Tuning a nanobody against a Collinsella nucleotide pyrophosphohydrolase

The target is a nucleotide pyrophosphohydrolase from Collinsella, possibly one domain of it: MTRVKLTSVRTFPHVAPNKPQALKVLEEASETVEACKKWLLADGFQKCNAEQVPADWADAEFNDLMDEIADTIQASCNLAAALGVEDLTPYLARCEERNRHRGRYDE

The starting nanobody is: EVQLVESGGGLVQAGGSLRLSCAASGRTEYLNSMGWFRQAPGKERTFVARIILQIGSAYYADSVKGRFTISRDNAKNTVYLQMNSLKPEDTAIYYCAANTIFNRGSSYEYWGQGTQVTVSS

In silico complex, binder last:
């Protein structure tokens, strides 16, 4: 069973339950997509051409992708906090159960 | 504040195998990638292989593709270089190097002291 470890996320002091707050989630998610494209390009190219590019090129793109994933998590937690939610555990458990019923964890 | 210690070097006949290890200690929670470089007598240090620790994506110099394999054991903060089909041209001091998630440059932040590999004819 594969899991990604998370801890609690400190939220920003000035959040509000409004459309701009929700738009931050979209913004960070789109930046995650762009970082993933750059990572896939760097990883694929460097596997074939490692000596023709900086030795750490794929490292840097992977690192940037992780930053954008963290920012997307932050934005989502900020929106939850703006709505007064302090604990996402029940909702993550419900999400996992829905995905289990849909067969998403089947091999 | 990361220390790297290489081991596993030695003398081997051409066609033989060796396995190098590099153990990281200290503030290892921010390590991003580790790799191997080598320096033959009178020559510049050159890239051999590296691996992104979280995902195991590995990259190789052309001269070692198909003969060398880099791997990691994240529980031990250790990377390995399995060197097969060794040639006299592989004779060098092999250095372990590492970067953290904070390094944005092209140079590695941390280096080991090196381990000698000698391949005899």
């Amino acid at each position: 069973m594969t899991r990604v470890k998370l801890t609690s996320v400190r939220t920003f002091p000035h959040v509000a339950p409004n459309k701009p707050q929700a738009l931050k989630v979209l913004e960070e998610a789109s930046e995650t997509v762009e970082a993933c494209k750059k990572w896939l390009l760097a990883d694929g190219f460097q596997k074939c051409n490692a000596e023709q590019v900086p030795a750490d090129w794929a490292d840097a793109e992977f690192n940037d992708l992780m930053d954008e994933i963290a920012d997307t998590i932050q934005a989502s937690c900020n929106l939850a906090a703006a709505l007064g939610v302090e604990d996402l555990t029940p909702y993550l458990a419900r999400c996992e159960e829905r995905n289990r019923h849909r067969g998403r964890y089947d091999e | 504040e990361v220390q790297l210690v290489e081991s596993g070097g030695g003398l081997v006949q051409a066609g033989g195998s060796l396995r190098l290890s590099c153990a990281a200690s200290g503030r290892t929670e921010y390590l991003n990638s580790m790799g191997w470089f080598r320096q033959a007598p009178g020559k510049e240090r050159t890239f051999v292989a590296r691996i992104i620790l979280q995902i195991g994506s590995a990259y190789y110099a052309d001269s070692v593709k198909g003969r060398f394999t880099i791997s990691r054991d994240n529980a031990k903060n250790t990377v390995y270089l399995q060197m097969n089909s060794l040639k006299p041209e592989d004779t060098a001091i092999y250095y372990c190097a590492a970067n953290t998630i904070f390094n944005r440059g092209s140079s590695y932040e941390y280096w080991g002291q090196g381990t000698q590999v000698t391949v005899s004819s």

The site is largely helical and rich in acidic residues. The target's helices present Asp43, Asp59, Asp64 and Asp67, along with polar Gln46, Lys47 and Asn63 and aromatic Trp39 and Phe62. Its loop residues Ala50, Glu51, Ala55 and Asp56 also contribute. Numbering runs sequentially along each chain and follows no antibody scheme.

All structures and effects described here come from computation rather than experiment. Each variant mutates the parent sequence, meaning the best nanobody so far, and is compared with it.

S33Y is a far poorer predicted binder. In the parent, Ser33 of CDR1 hydrogen-bonds to the target's Asp59. The variant has no reliable binding pose, possibly because a tyrosine ring cannot fit where serine's small hydroxyl reaches the carboxylate.

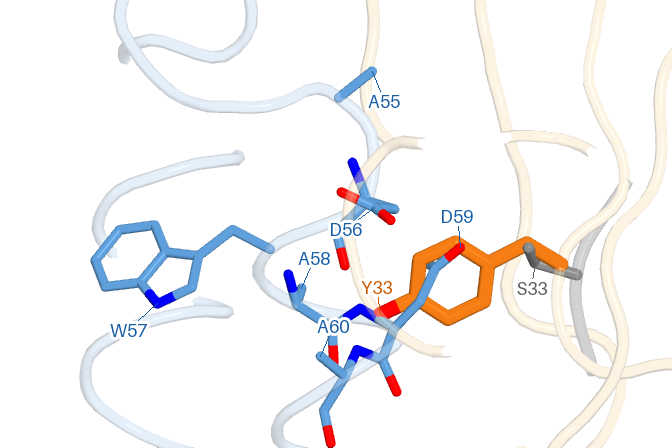
S33Y near target Ala58 and Asp59, with the old side chain in gray, the new one in orange and target residues in blue. Throughout, dashed lines are the polar contacts of just the one model drawn; some don't hold up in repeat predictions, and the text doesn't count them.

I55V/S57Y is predicted to impair binding severely. In CDR2, Ile55 rests against the target's Trp39 and Phe62, while Ser57 hydrogen-bonds to its Asp43 and Lys47. One side chain shrinks and the other grows, and either could explain why no convincing complex emerges.

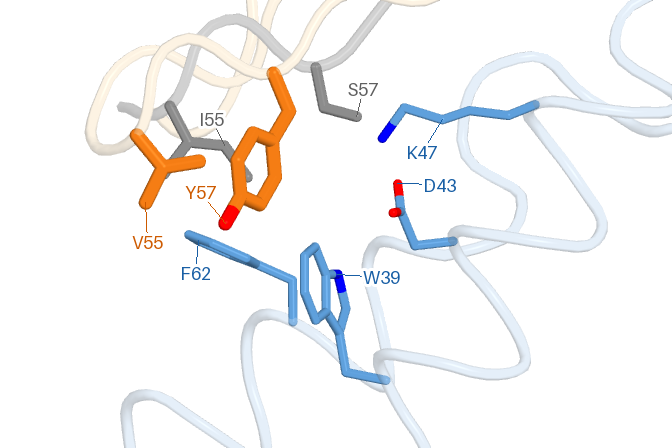
I55V/S57Y with target Trp39, Asp43, Lys47 and Phe62.

With Y59F, predicted affinity is much lower. Tyr59 of CDR2 lies against target Asp43, Gln46, Lys47 and Ala58, and hydrogen-bonds to Asp43. Phenylalanine lacks only the hydroxyl, yet the variant cannot be placed with confidence, which suggests that this bond matters.

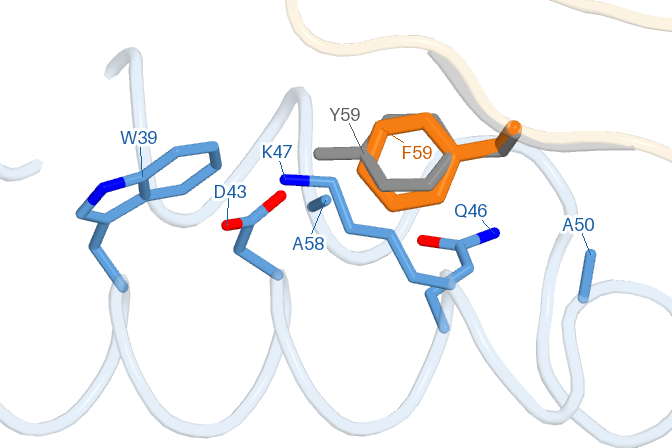
Y59F with target Asp43, Gln46, Lys47 and Ala58.

R104M/Y108W is predicted to be very harmful. In CDR3, Arg104 forms salt bridges with target Asp64 and Asp67, while Tyr108 only grazes target Ala55 and Asp59. Neutral methionine cannot keep those bridges, but the bulkier tryptophan may share the blame.

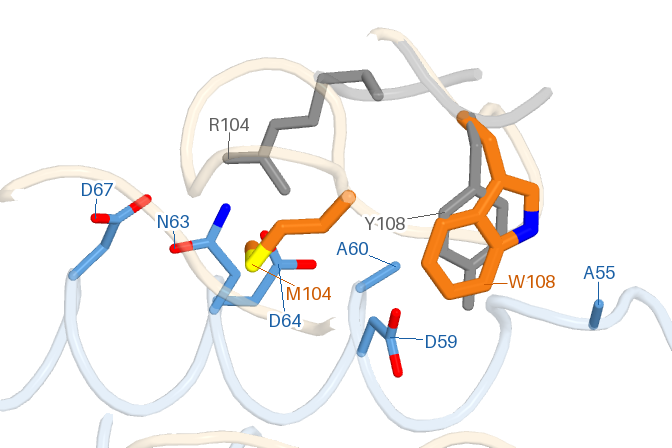
R104M/Y108W with target Ala55, Asp59, Asp64 and Asp67.

R50V gives a much poorer predicted binder. Arg50 of CDR2 pairs with the target's Asp59 and hydrogen-bonds to its Gln46 and the backbone of its Ala55. Valine has neither the charge nor the reach for this, a likely reason the modelled pose becomes unreliable.

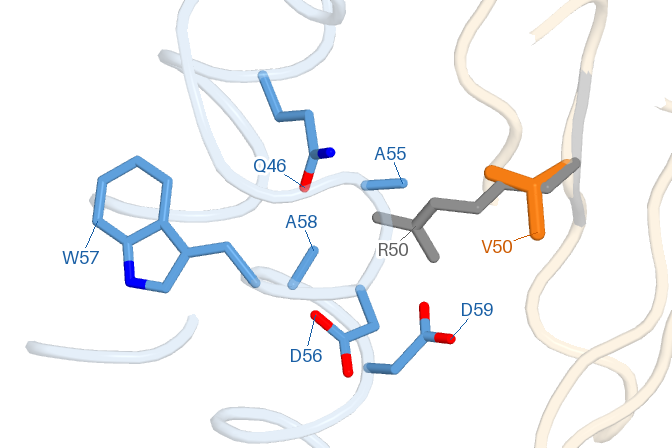
R50V with target Gln46, Ala55 and Asp59.

For N32Y/Q54D, predicted affinity is sharply lower. Asn32 of CDR1 brushes target Asp59, Phe62 and Asn63, and Gln54 of CDR2 leans on that same Phe62. A large ring might crowd the site, or a new carboxylate might be repelled by the acidic surface. The pair cannot separate these effects.

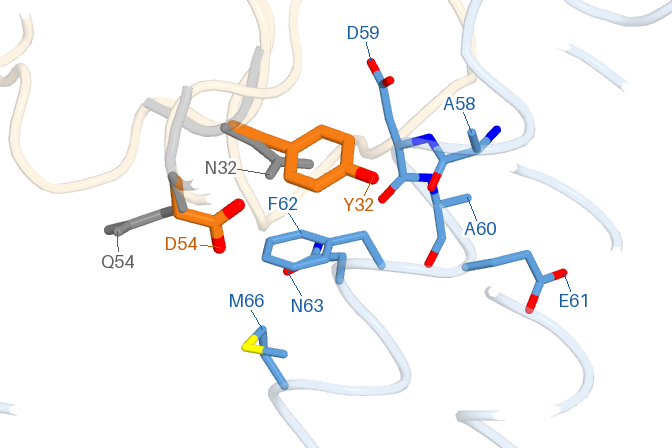
N32Y/Q54D with target Asp59, Phe62 and Asn63.

S57T is predicted to impair binding greatly. Threonine retains a hydroxyl, so in principle it could preserve the hydrogen bonds from the nanobody's Ser57 to target Asp43 and Lys47. No trustworthy pose results, however, and the contacts do not explain why.

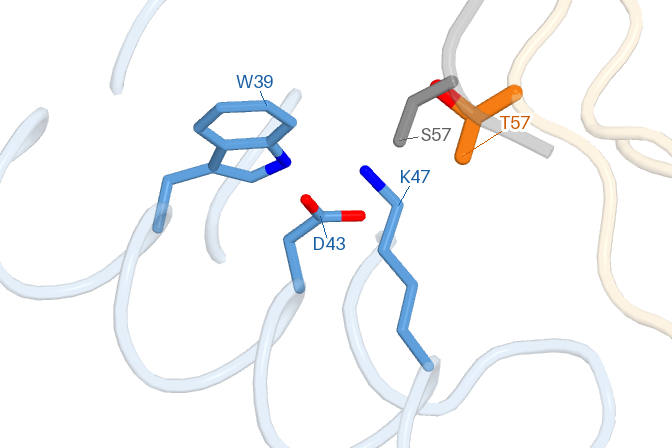
S57T with target Trp39, Asp43 and Lys47.

S57A/Y59P is a far poorer predicted binder. It removes the CDR2 hydroxyls that bond to target Asp43, together with the ring lying along target Gln46 and Lys47. Proline may also distort the nanobody's backbone, so several causes are plausible.

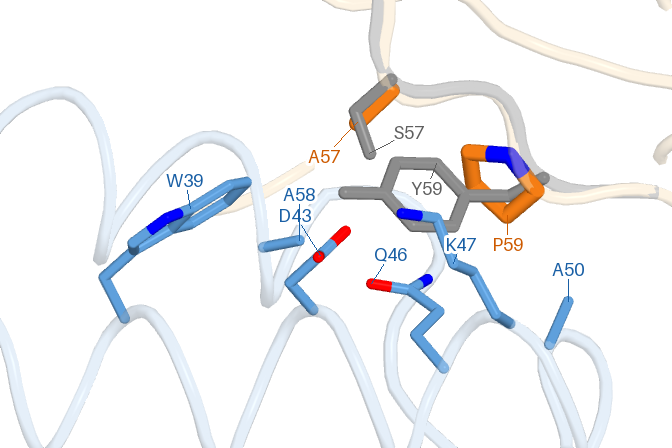
S57A/Y59P with target Asp43, Gln46, Lys47 and Ala58.

Y108R is predicted to be strongly harmful. The nanobody's Tyr108 makes only glancing contact with target Ala55 and Asp59, and arginine would seem to suit an aspartate neighbour. Yet the variant has no dependable pose. Perhaps the ring helps support CDR3, but its light contacts do not account for the loss.

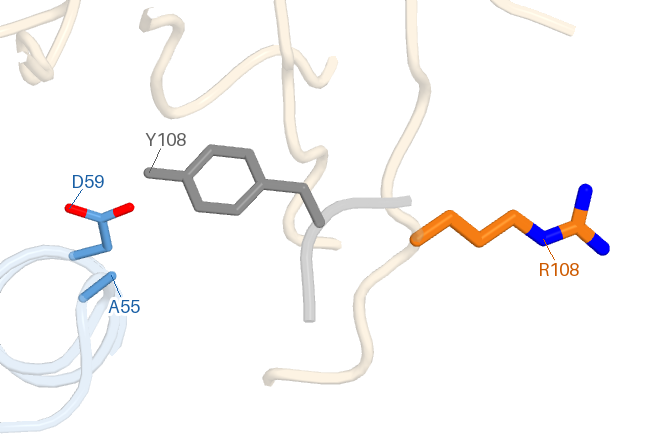
Y108R with target Ala55 and Asp59.

I55L leaves predicted affinity far lower. Leucine matches isoleucine in size and hydrophobicity but branches one carbon further out. The fit of the nanobody's Ile55 against target Trp39 and Phe62 therefore seems to depend on shape.

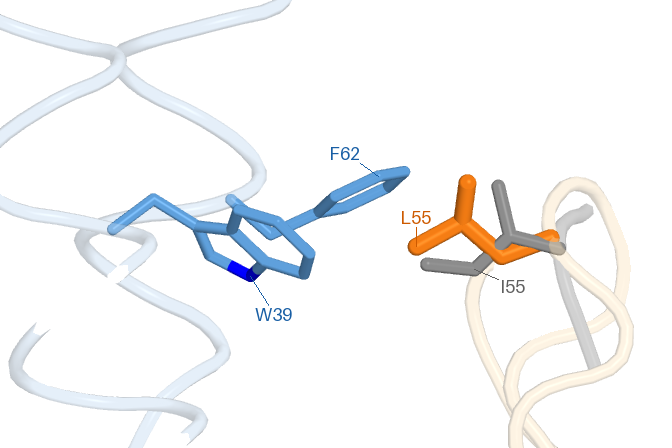
I55L with target Trp39 and Phe62.

R50K/S57V is predicted to improve binding and becomes the parent sequence. The new Lys50 keeps the salt bridge to target Asp59 and the hydrogen bonds to Gln46 and the Ala55 backbone, and now also nestles against those residues. The new Val57 gives up serine's hydrogen bonds and only skims target Asp43 and Lys47.

Elsewhere in the nanobody, framework Phe37 and CDR3 Tyr108 settle against target Ala55, and Tyr108 gains a hydrogen bond to target Asp59. The slimmer lysine may let the surfaces close up, though this variant alone cannot divide the credit between its mutations.

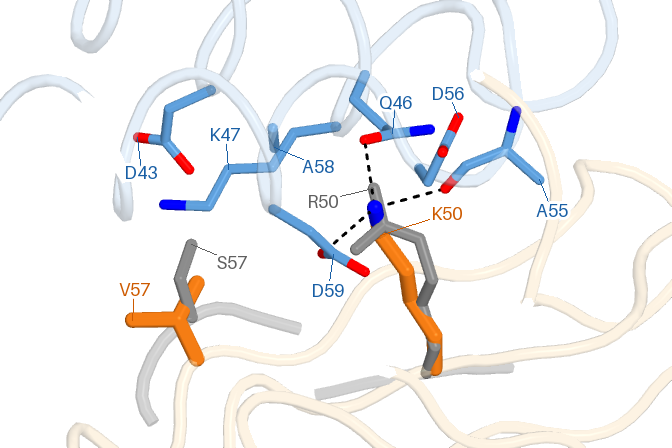
R50K/S57V with target Asp43, Gln46, Lys47, Ala55 and Asp59.

Y59D makes a much poorer predicted binder. It removes the ring spanning target Gln46, Lys47 and Ala58, and swaps a hydrogen-bond donor for a negative charge that target Asp43 would probably repel.

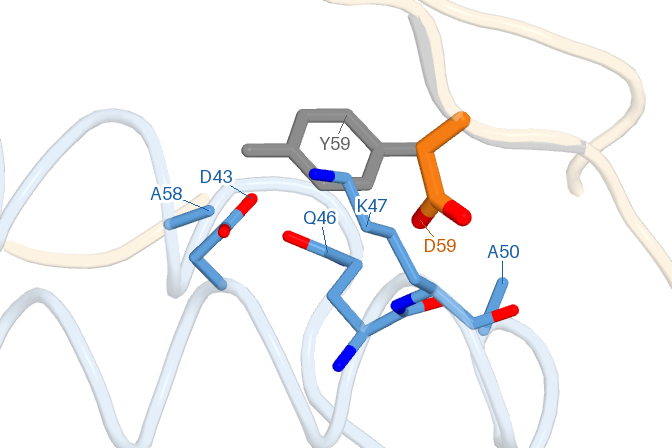
Y59D with target Asp43, Gln46, Lys47 and Ala58.

G105A is predicted to be harmless but brings no gain, so the parent stays. Glycine and alanine alike only graze target Asp56 from this CDR3 position, leaving the added methyl little to do.

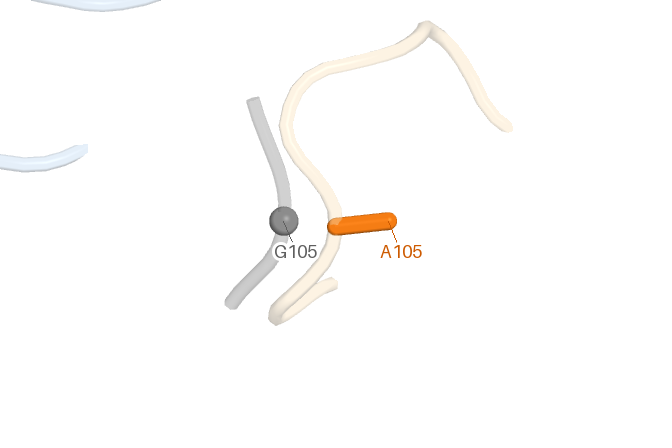
G105A, with no target residue near enough to draw.

With N32T, predicted affinity is higher, and the mutation joins the parent sequence. Where asparagine made only faint contact, the nanobody's Thr32 hydrogen-bonds to target Asn63 and sits snugly against it. CDR3 gains too: Asn99 bonds to target Asp59, and the backbones of Thr100 and Asn103 bond to target Asn63, although the nanobody's Lys50 loses its packing with target Ala55. A compact polar side chain may help CDR1 and CDR3 gather around the same spot on the helix.

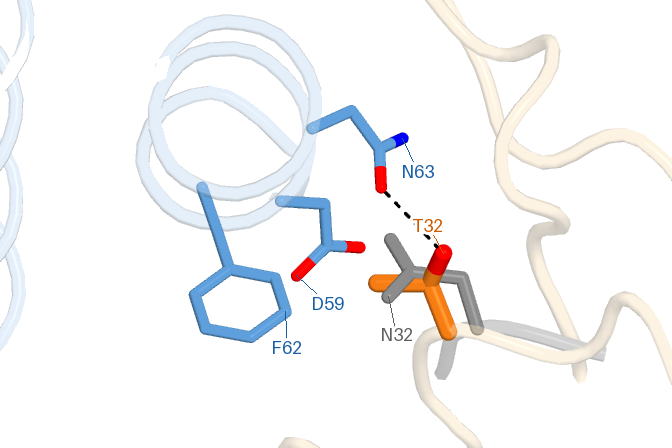
N32T with target Asp59, Phe62 and Asn63.

K50R is predicted to impair binding severely. This reversion keeps the charge facing target Asp59, yet no credible pose remains. Arginine made the same polar contacts in the starting design, so its broader tip may not fit the rearranged interface. Lysine is clearly favored here, at least alongside the nanobody's Val57 and Thr32.

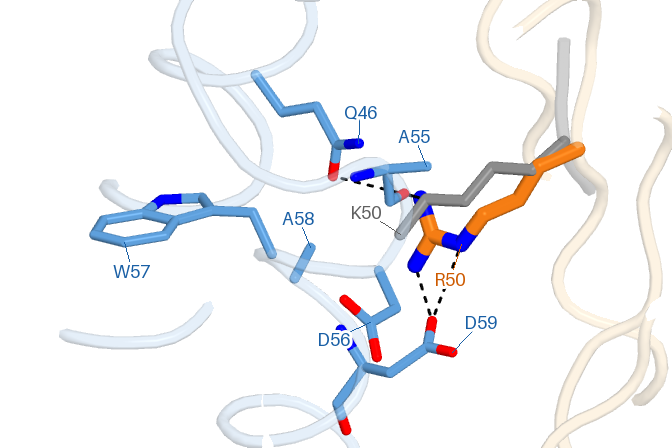
K50R with target Gln46, Ala55 and Asp59.

Y59W/N103L has far lower predicted affinity. Tryptophan enlarges the ring and drops the hydroxyl facing target Asp43. In CDR3, Asn103 hydrogen-bonds to target Asp56 and, through its backbone, to target Asn63, and leucine's side chain cannot replace the Asp56 bond. Either mutation could be responsible.

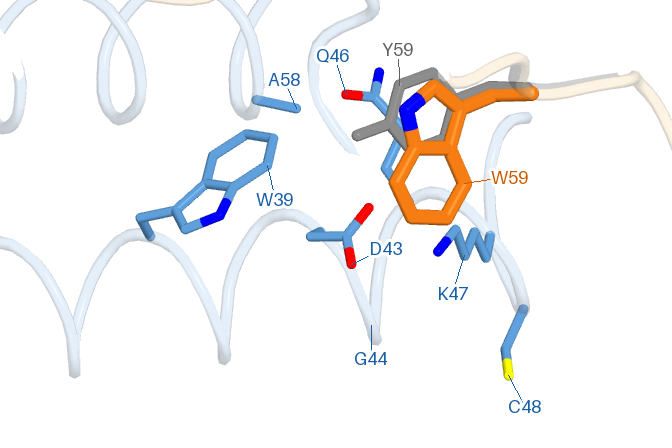
Y59W with target Trp39, Asp43, Gln46 and Lys47.

G105L leaves predicted affinity about the same and is not carried forward. Leucine still only brushes target Asp56. The nanobody's Thr32 and Ile101 gain packing with target Asp59 and Asn63 respectively, while its Lys50 loses packing with Asp59 and its Thr100 and Asn103 lose their backbone bonds to Asn63. These shifts appear to cancel.

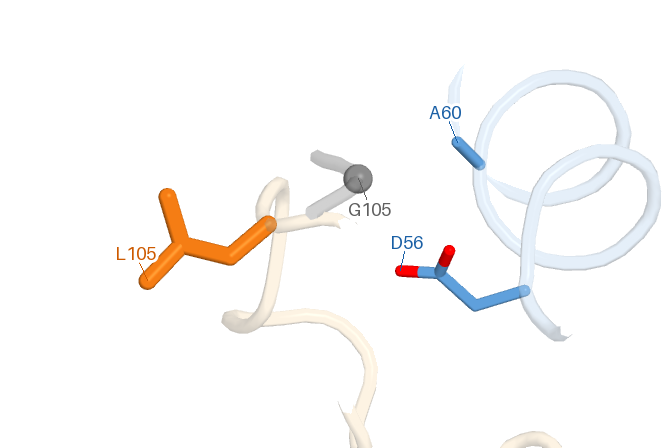
G105L with target Asp56 and Ala60.

Y108N is predicted to be very harmful. In this parent, Tyr108 lies against target Ala55 and Asp56 and hydrogen-bonds to Asp59 and the Ala55 backbone. Asparagine is polar, but probably too short to do both jobs.

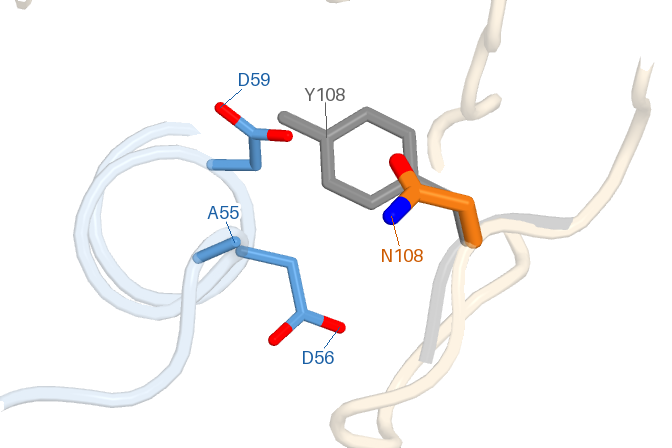
Y108N with target Ala55, Asp56 and Asp59.

F102T is a far poorer predicted binder. Phe102 of CDR3 scarcely meets target Asn63, so direct contacts do not explain the loss of a reliable pose. Its ring might help hold the loop in shape.

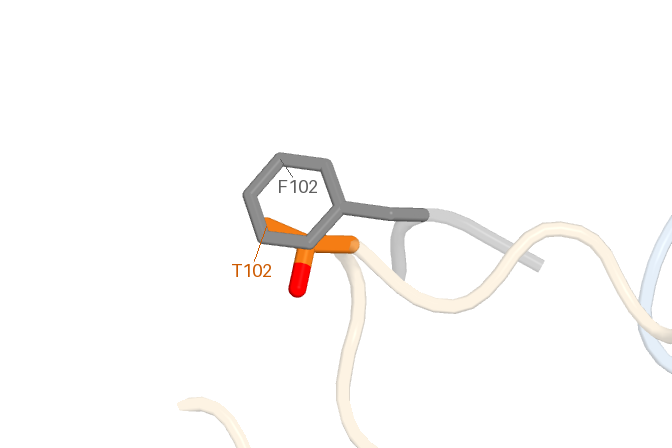
F102T, with no target residue near enough to draw.

The best design carries N32T/R50K/S57V. It is a far better predicted binder than the start, although its modelled interface is only moderately confident. Its sequence is: EVQLVESGGGLVQAGGSLRLSCAASGRTEYLTSMGWFRQAPGKERTFVAKIILQIGVAYYADSVKGRFTISRDNAKNTVYLQMNSLKPEDTAIYYCAANTIFNRGSSYEYWGQGTQVTVSS

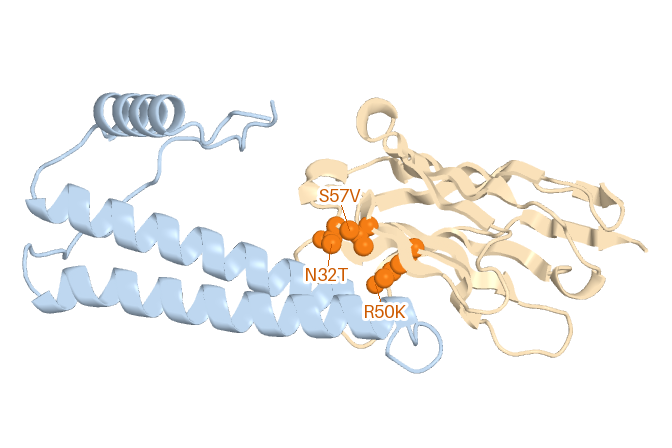
The whole final complex, with the target in pale blue, the nanobody in pale orange and the N32T/R50K/S57V side chains as orange spheres.

The predictions favor a binder that meets this acidic site with well-fitted hydrogen-bond donors and positive charges. Around target Asp59, that means lysine at nanobody position 50, a small serine at 33 and tyrosine at 108. Target Asn63 is served by threonine at 32 and the CDR3 backbone, and target Asp43 by tyrosine at 59, hydroxyl included. Isoleucines at 52 and 55 cover the target's Trp39 and Phe62. Arginine at 104 pairs with its Asp64 and Asp67, though that position is never tested alone.

In the nanobody, position 105 tolerates alanine or leucine, and 57 can do without a hydroxyl when valine comes with Lys50. The predictions argue against a bulky ring at 33, a short hydrophobic residue at 50, an acid at 59, and removing the aromatic rings at 102 or 108. Even conservative swaps deserve caution, since Y59F, I55L, S57T and K50R each sharply lower predicted affinity.